The binder, a nanobody, covers a surface formed by a helical stretch and neighboring strands of its target, an FeS cluster biogenesis domain-containing protein from Clostridia (the sequence may be one domain of it). All structures and binding effects described here are computed, not measured.

Target: MKVIASREAIEYLKDYLKDKEKNAVRFQLCEVCCGTAEMEMVYDRQKDDDECYELEGIKFVASKDFSFLVGNVYIEKTEHGVDIKKNYNY

Starting nanobody: QVQLQESGGGLVQAGGSLRLSCAASGSISDIYAMDWDRQAPGKQRELVATIFRDGSIRYADSVKGRFTISRDNAKNTVYLQMNSLKPEDTAVYYCNAYYFDEDGRLKAYWGQGTQVTVSS

Here is the predicted structure of the unmutated complex.
Amino acid sequence: MKVIASREAIEYLKDYLKDKEKNAVRFQLCEVCCGTAEMEMVYDRQKDDDECYELEGIKFVASKDFSFLVGNVYIEKTEHGVDIKKNYNY
Amino acid sequence: QVQLQESGGGLVQAGGSLRLSCAASGSISDIYAMDWDRQAPGKQRELVATIFRDGSIRYADSVKGRFTISRDNAKNTVYLQMNSLKPEDTAVYYCNAYYFDEDGRLKAYWGQGTQVTVSS
Repeated sequence: MKVIASREAIEYLKDYLKDKEKNAVRFQLCEVCCGTAEMEMVYDRQKDDDECYELEGIKFVASKDFSFLVGNVYIEKTEHGVDIKKNYNY
Repeated sequence: QVQLQESGGGLVQAGGSLRLSCAASGSISDIYAMDWDRQAPGKQRELVATIFRDGSIRYADSVKGRFTISRDNAKNTVYLQMNSLKPEDTAVYYCNAYYFDEDGRLKAYWGQGTQVTVSS
């Protein structure tokens, strides 16, 4: 698991997370419907079973069972936050 | 939409073998990875084995050396050969497929599962 981000996304995350108990960005699968899921980013605490990638003081985490599926992630700033723009694995 | 059909489950004595199959069909453009996971009653779902589009493979420590994942690209089918089965391997086994959508977001599909029961 590796993360890169636009300057704007990094600045947003640093400001948003600096005073939060949930100070990491978690990648996880979220079930959508009927045997399907999609990857999402949520704010969470780092946990003991996490793989962690640190980018400019920002912690990006995923469980060890999921982190190998995350691959390489590019994150951009959106109107109200950040989102995944592209994974480098394809 | 992707459909996954698992087969090959059943009842087997400890030390025995089973081969699971997972056929993928439907609107498949590019599958990034397929894997098997399993869930025993009252336990969390756990990863068993993953095969990636580039042919790289990963196993859970609990099955390494006993289970083998493989793929037939012509049939869009993934297999799990399970040898030296133990009662602890008893679970519903699910096939999963992963792909990236046009926005780069990881999507996952899974089937209804196939029961594997290993008696002592």

Numbering runs sequentially along each chain and follows no antibody scheme. At the start, the binder's CDR1, CDR2 and nearby framework gather around target F68 and L69. CDR3 and binder W110 run along target residues G35 to M39, pairing backbone to backbone.

Changes are always in the binder, and each round is compared with the best design so far, initially the starting nanobody.

## Round 1: Y32→S + R58→Y

Binder Y32 in CDR1 rests against target L69, and R58 in CDR2 lies on target F68. The predicted effect of replacing both is strongly negative, and the changes are dropped. The binder can no longer be placed reliably, so the cause is uncertain, though serine offers much less surface to a leucine than tyrosine does.

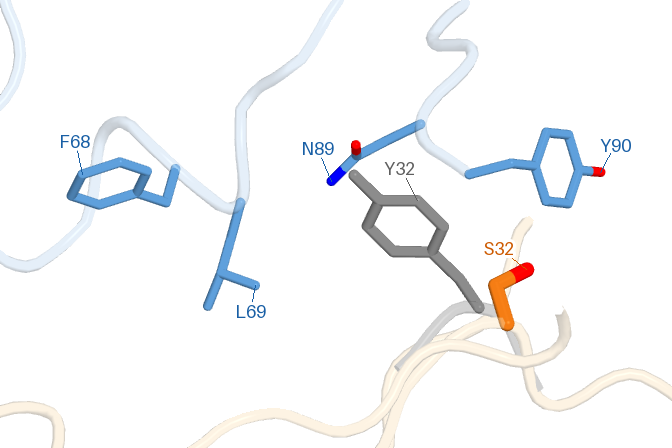
Y32→S near target F68, L69, N89 and Y90, with the old side chain in gray, the new one in orange and target residues in blue. Throughout, dashed lines are the polar contacts of just the one model drawn; the text goes by what most predictions agree on, which may be fewer bonds.

## Round 2: Y32→V + G104→K

Y32 contacts target L69, while G104 in CDR3 only grazes target I84, K86 and N87. This design ranks lower and is set aside. Its position on the target is uncertain. A lysine near target K86 could bring charge repulsion, but the loss of the tyrosine may matter as much.

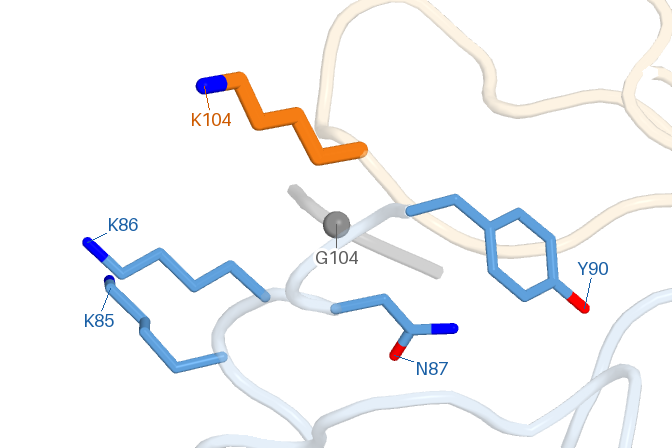
G104→K near target K85, K86, N87 and Y90.

## Round 3: R105→S + L106→F

In CDR3, R105 forms a salt bridge with target D83, touches E38 and hydrogen-bonds to the M39 backbone. L106 pairs with that backbone and nestles among target M39, F66 and L69. The result is a large predicted loss, and neither change is kept. No dependable structure emerges. Serine is probably too short to reach the aspartate, and phenylalanine may fit the leucine's space poorly.

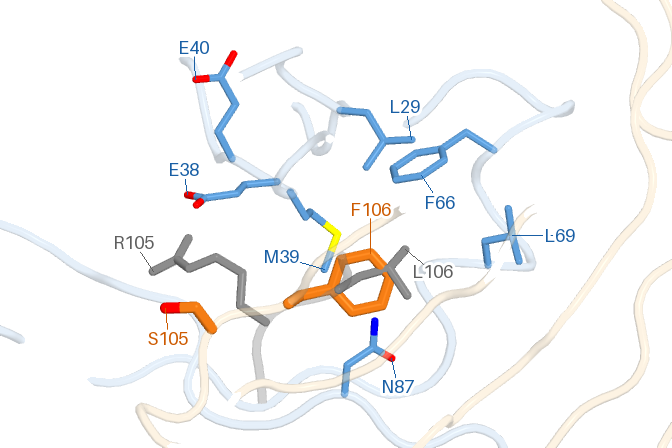
R105→S + L106→F near target E38, M39, F66 and L69.

## Round 4: F100→I + L106→Q

F100 in CDR3 leans on target N87 and Y90, and L106 occupies the nonpolar site beside target M39. The variant is predicted to bind worse, so the starting design stands. Its placement is again unresolved. Burying a polar amide among nonpolar side chains is a plausible cost, as is losing the ring at position 100.

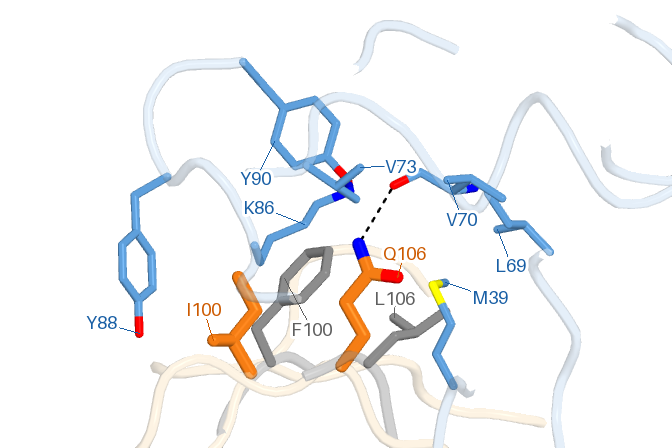
F100→I + L106→Q near target M39, L69, V70 and K86.

## Round 5: Y32→H + F52→L

Y32 touches target L69, and F52 in CDR2 covers target F68 and L69. The pair ranks higher and becomes the best design so far.

H32 hydrogen-bonds to the backbone of target L69, while L52 keeps the nonpolar contacts of the phenylalanine. Binder S56 now meets target F68, and R105 loses its contacts with target E38 and M39. Adding a polar anchor while preserving the nonpolar cover may explain the result, though the two changes cannot be credited separately.

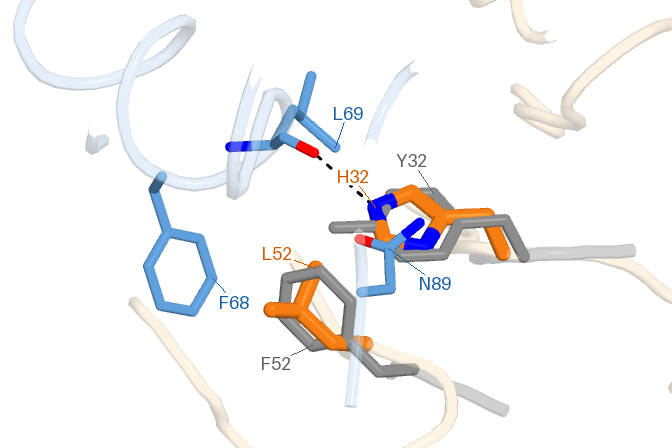
Y32→H + F52→L near target F68, L69 and N89.

## Round 6: F100→W + D103→E + R105→H

At this stage F100 touches target N87, D103 brushes target K85 and K86, and R105 retains its salt bridge to target D83. Together the changes give a predicted gain, and all three are carried forward.

W100 lies against target M39, V70 and K86. H105 hydrogen-bonds to D83, E103 remains marginal, and binder G104 gains a backbone hydrogen bond with K86. The broad indole may bridge the nonpolar residues and the lysine's hydrocarbon stem, helping to seat the loop.

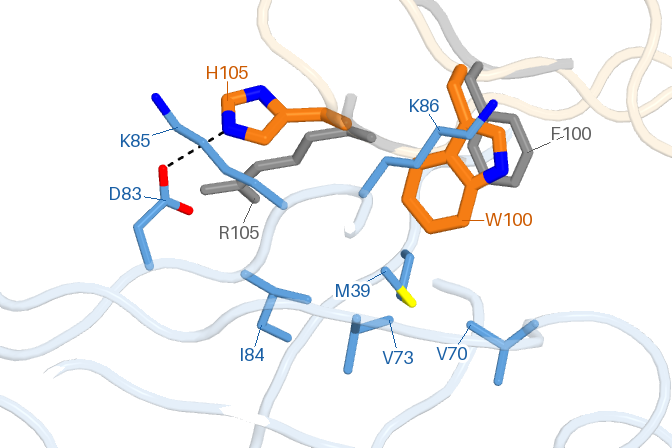
F100→W + R105→H near target M39, V70, D83 and K86.

## Round 7: L52→Y + R58→K + W100→F

L52 contacts target F68, and W100 spans target M39, V70 and K86. R58 now lies along target K64 and F68, with a hydrogen bond to the K64 backbone and a salt bridge to D65. The variant ranks far lower and is discarded. Without a trustworthy structure, no single cause can be assigned, but retaining a positive charge at 58 and a ring at 100 does not suffice in this combination.

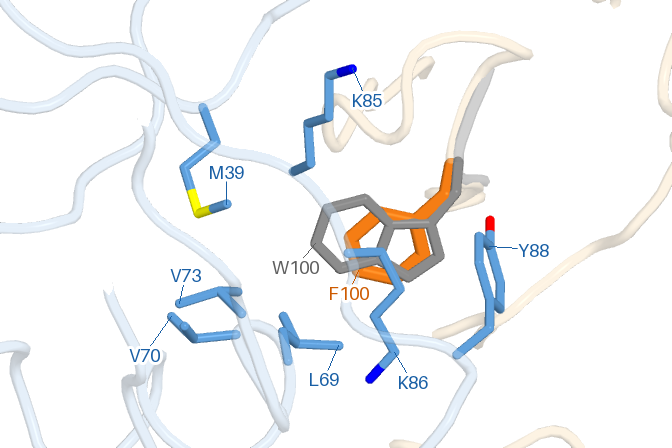
W100→F near target M39, V70, K86 and Y88.

## Round 8: H32→F + W100→F

H32 hydrogen-bonds to the backbone of target L69, and W100 contacts target M39, V70 and K86. The design is predicted to bind much worse and is not retained.

F32, whose ring cannot donate a hydrogen bond, only skims L69. F100 touches K86 and Y88 but misses M39 and V70, and binder A108 loses its packing against target A37. The missing polar anchor and the reduced nonpolar coverage may both contribute.

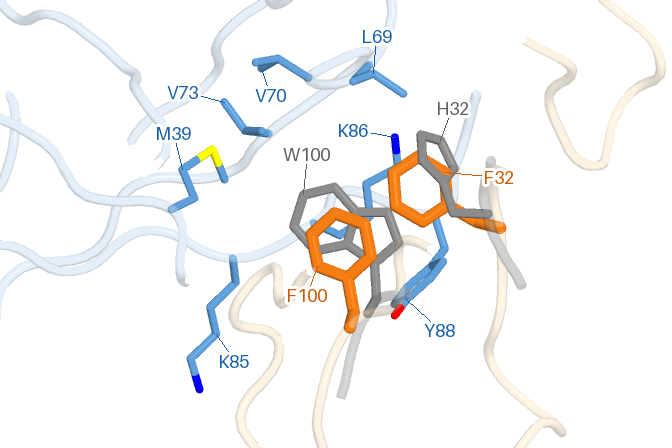
H32→F + W100→F near target M39, L69, V70 and K86.

## Round 9: D35→S + S56→G

Binder D35 in CDR1 makes only faint contact with target L69, and S56 in CDR2 sits against target F68. The predicted effect is positive, making this the best design so far.

S35 has no consistent partner, G56 just grazes F68, and binder A108 loses its packing against target A37. These contacts do not explain the improvement. One possibility is that removing a charge beside the nonpolar L69 lowers the cost of shedding water.

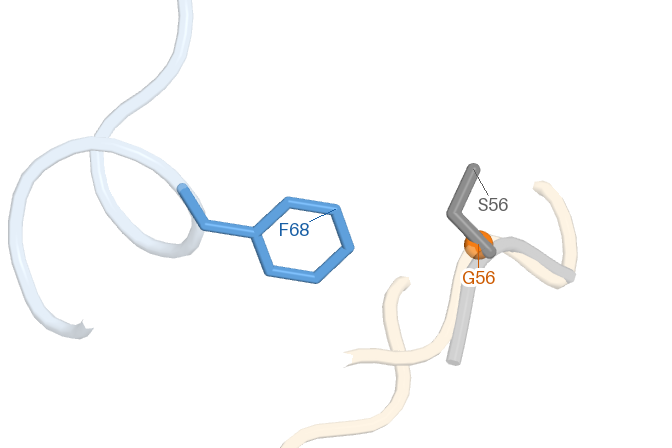
S56→G near target F68.

## Round 10: I31→L + E102→S

I31 in CDR1 has no lasting contact with the target, and E102 in CDR3 only brushes target Y88. The variant ranks higher, and both changes are kept. Neither L31 nor S102 holds a contact with the target, so the reason is not evident. An indirect effect on loop shape or charge is possible.

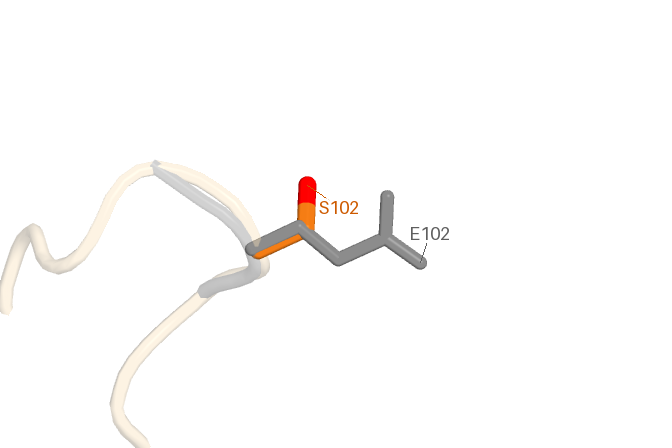
E102→S, with no target residue close enough to be drawn.

## Round 11: R58→N + H105→W

R58 lies along target K64 and F68 and pairs with D65. H105 hydrogen-bonds to target D83 and rests on K85. Replacing them brings a predicted loss, and the changes are dropped.

N58 still touches F68 but has a hydrogen bond to D65 in place of the salt bridge. W105 lies against D83 without hydrogen bonding. Binder D61 gains a salt bridge with target K64, which apparently does not offset the weaker pairing with the target's aspartates.

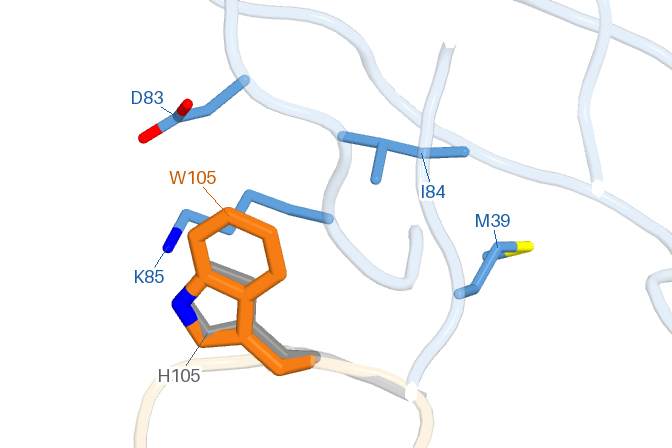
H105→W near target M39, D83, I84 and K85.

## Round 12: I57→V + L106→V + Y109→G

I57 in CDR2 grazes target F68, L106 contacts target M39 through side chain and backbone, and Y109 in CDR3 covers target T36. The predicted effect is strongly negative, so the best design so far stands.

V57 and V106 preserve their predecessors' contacts, but G109 leaves T36 and only skims G35. Binder L47 loses target L69, and R58 loses K64 and its salt bridge to D65. Trimming these side chains may shift how the whole binder sits.

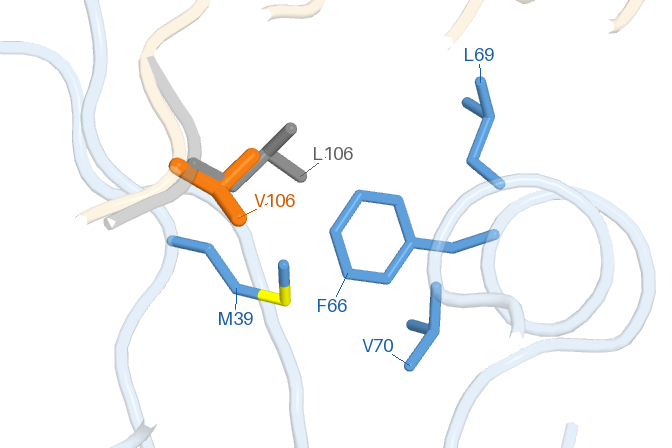
L106→V near target M39, F66, L69 and V70.

## Round 13: W100→T + L106→M + A108→L

W100 rests on target M39, K85 and K86, and L106 on M39. A108 in CDR3 touches target L29 and pairs with the A37 backbone. This combination ranks far lower and is set aside.

L108 keeps the alanine's contacts and M106 also reaches I84 and K86, but T100 is left with a glancing contact to K86. Binder H32 trades its hydrogen bond for contact with K86, and R58 trades its K64 packing and D65 salt bridge for a hydrogen bond to the K64 backbone. The methionine's reach seems not to replace the indole and the displaced anchors.

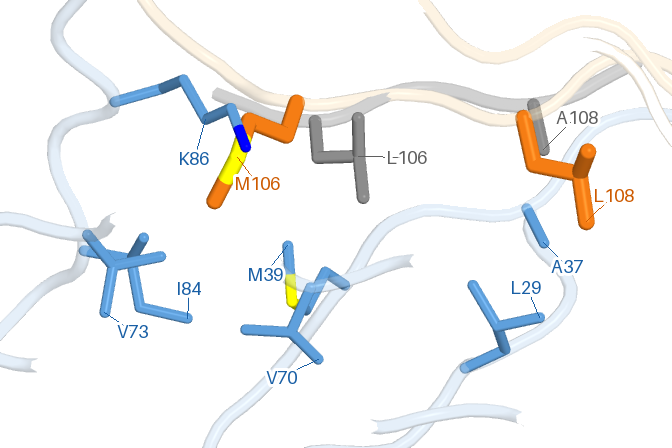
L106→M + A108→L near target L29, A37, M39, I84 and K86.

## Round 14: H105→G + L106→Y

H105 engages target D83 and K85, while L106 lies against target M39. The design is predicted to bind much worse, and neither change is kept.

Y106 retains M39, adds L29, F66 and V70, and hydrogen-bonds to the L69 backbone. Binder W100 also gains target V70 and I84. However, G105 holds no contact, binder G104 loses its backbone bond to target K86, and L47 loses target L69. Loosening the loop from the strand carrying D83 may outweigh the extra packing.

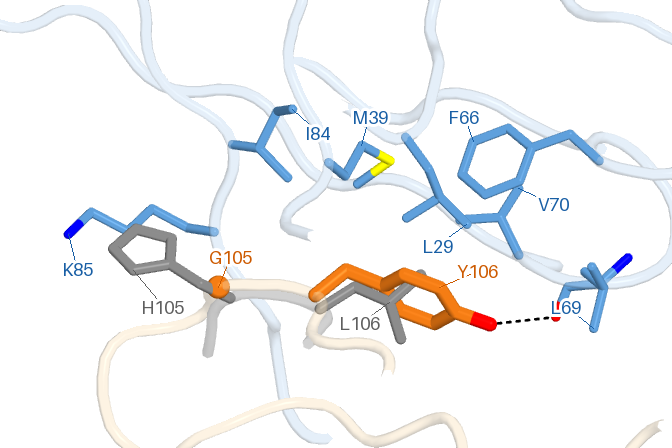
H105→G + L106→Y near target L29, M39, F66, L69 and K85.

## Round 15: L52→N + L106→H

L52 covers target F68 and L69, and L106 contacts target M39. A large predicted loss follows, and the changes are discarded.

N52 keeps only F68. H106 retains M39 and hydrogen-bonds to the L69 backbone, and binder W100 reaches target V73. Binder L47 loses L69, R58 exchanges its K64 packing and D65 salt bridge for a backbone hydrogen bond, and R53 approaches the like-charged target K86. Polar side chains probably suit this nonpolar patch poorly.

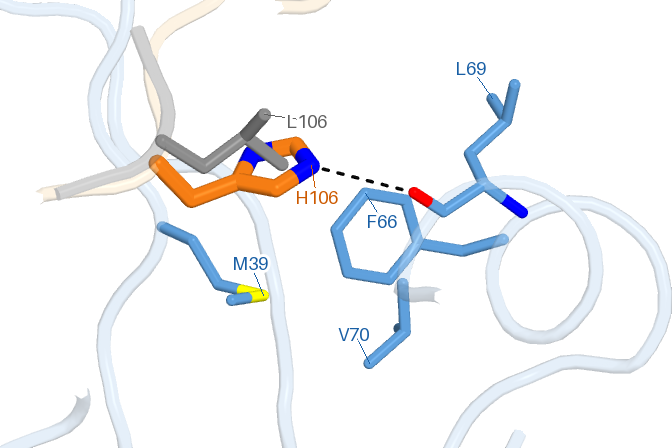
L106→H near target M39, F66, L69 and V70.

## Round 16: I57→F + Y109→H

I57 lies at the fringe of target F68, and Y109 rests on target T36. The variant ranks lower and is not carried forward. F57 stays just as peripheral, while H109 only brushes G35 and T36. Reduced coverage of T36 is the visible difference and a plausible cause.

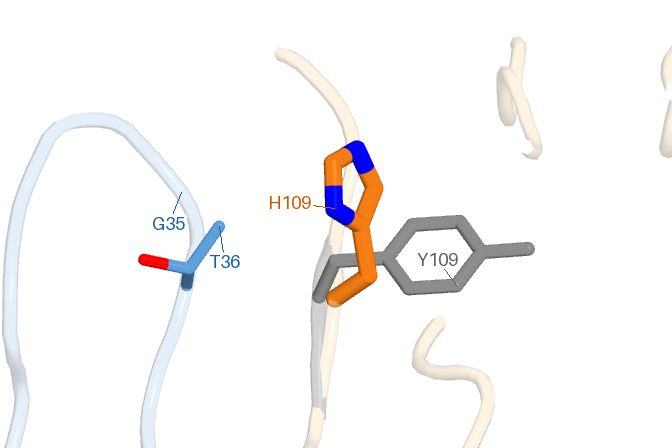
Y109→H near target G35 and T36.

## Round 17: R58→Y + L106→S

R58 contacts target K64 and F68 and forms the salt bridge to D65, and L106 sits against target M39. The variant is predicted to bind far worse and is dropped. It cannot be positioned with confidence, but tyrosine cannot form the salt bridge, and serine probably leaves nonpolar surface uncovered.

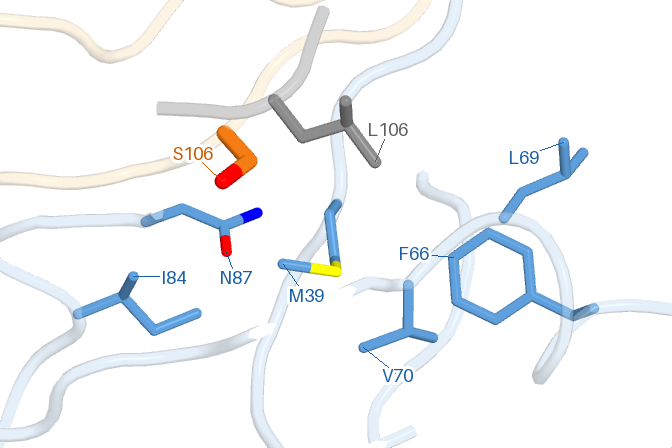
L106→S near target M39, F66, L69 and V70.

## The final design

The best design overall comes from round 10 and carries I31→L + Y32→H + D35→S + F52→L + S56→G + F100→W + E102→S + D103→E + R105→H. It ranks far higher than the start, and its interface is predicted with confidence.

Final nanobody: QVQLQESGGGLVQAGGSLRLSCAASGSISDLHAMSWDRQAPGKQRELVATILRDGGIRYADSVKGRFTISRDNAKNTVYLQMNSLKPEDTAVYYCNAYYWDSEGHLKAYWGQGTQVTVSS

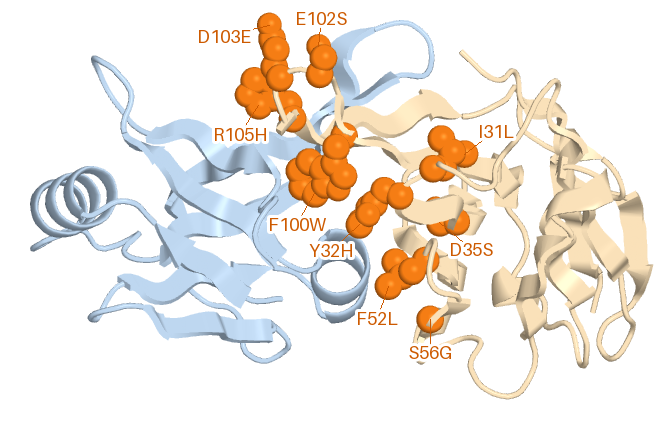
The final complex, with the target in pale blue, the binder in pale orange and side chains that differ from the start as orange spheres.

## What the target wants from a binder

Every round combines changes, so preferences at single positions are inferences. On the helical patch, the predictions favor largely nonpolar cover for target F68 and L69, supplied by binder L47, T50, L52 and Y98. Polar anchors flank it: histidine at 32 for the L69 backbone and arginine at 58 for target D65.

Along the strands, they favor backbone pairing from binder G104, L106, A108 and W110 to target K86, M39, A37 and G35, respectively. The preferred side chains are a broad tryptophan at 100 between target M39 and K86, a hydrogen-bonding histidine at 105 for D83, and tyrosine at 109 over T36. Position 106 appears to need leucine, since every design replacing it ranks lower, whether the substitute is smaller, larger or polar.

The predictions argue against shrinking W100 or Y109, replacing R58, putting polar groups at 52 or 106, and gaining local contacts at the expense of established anchors.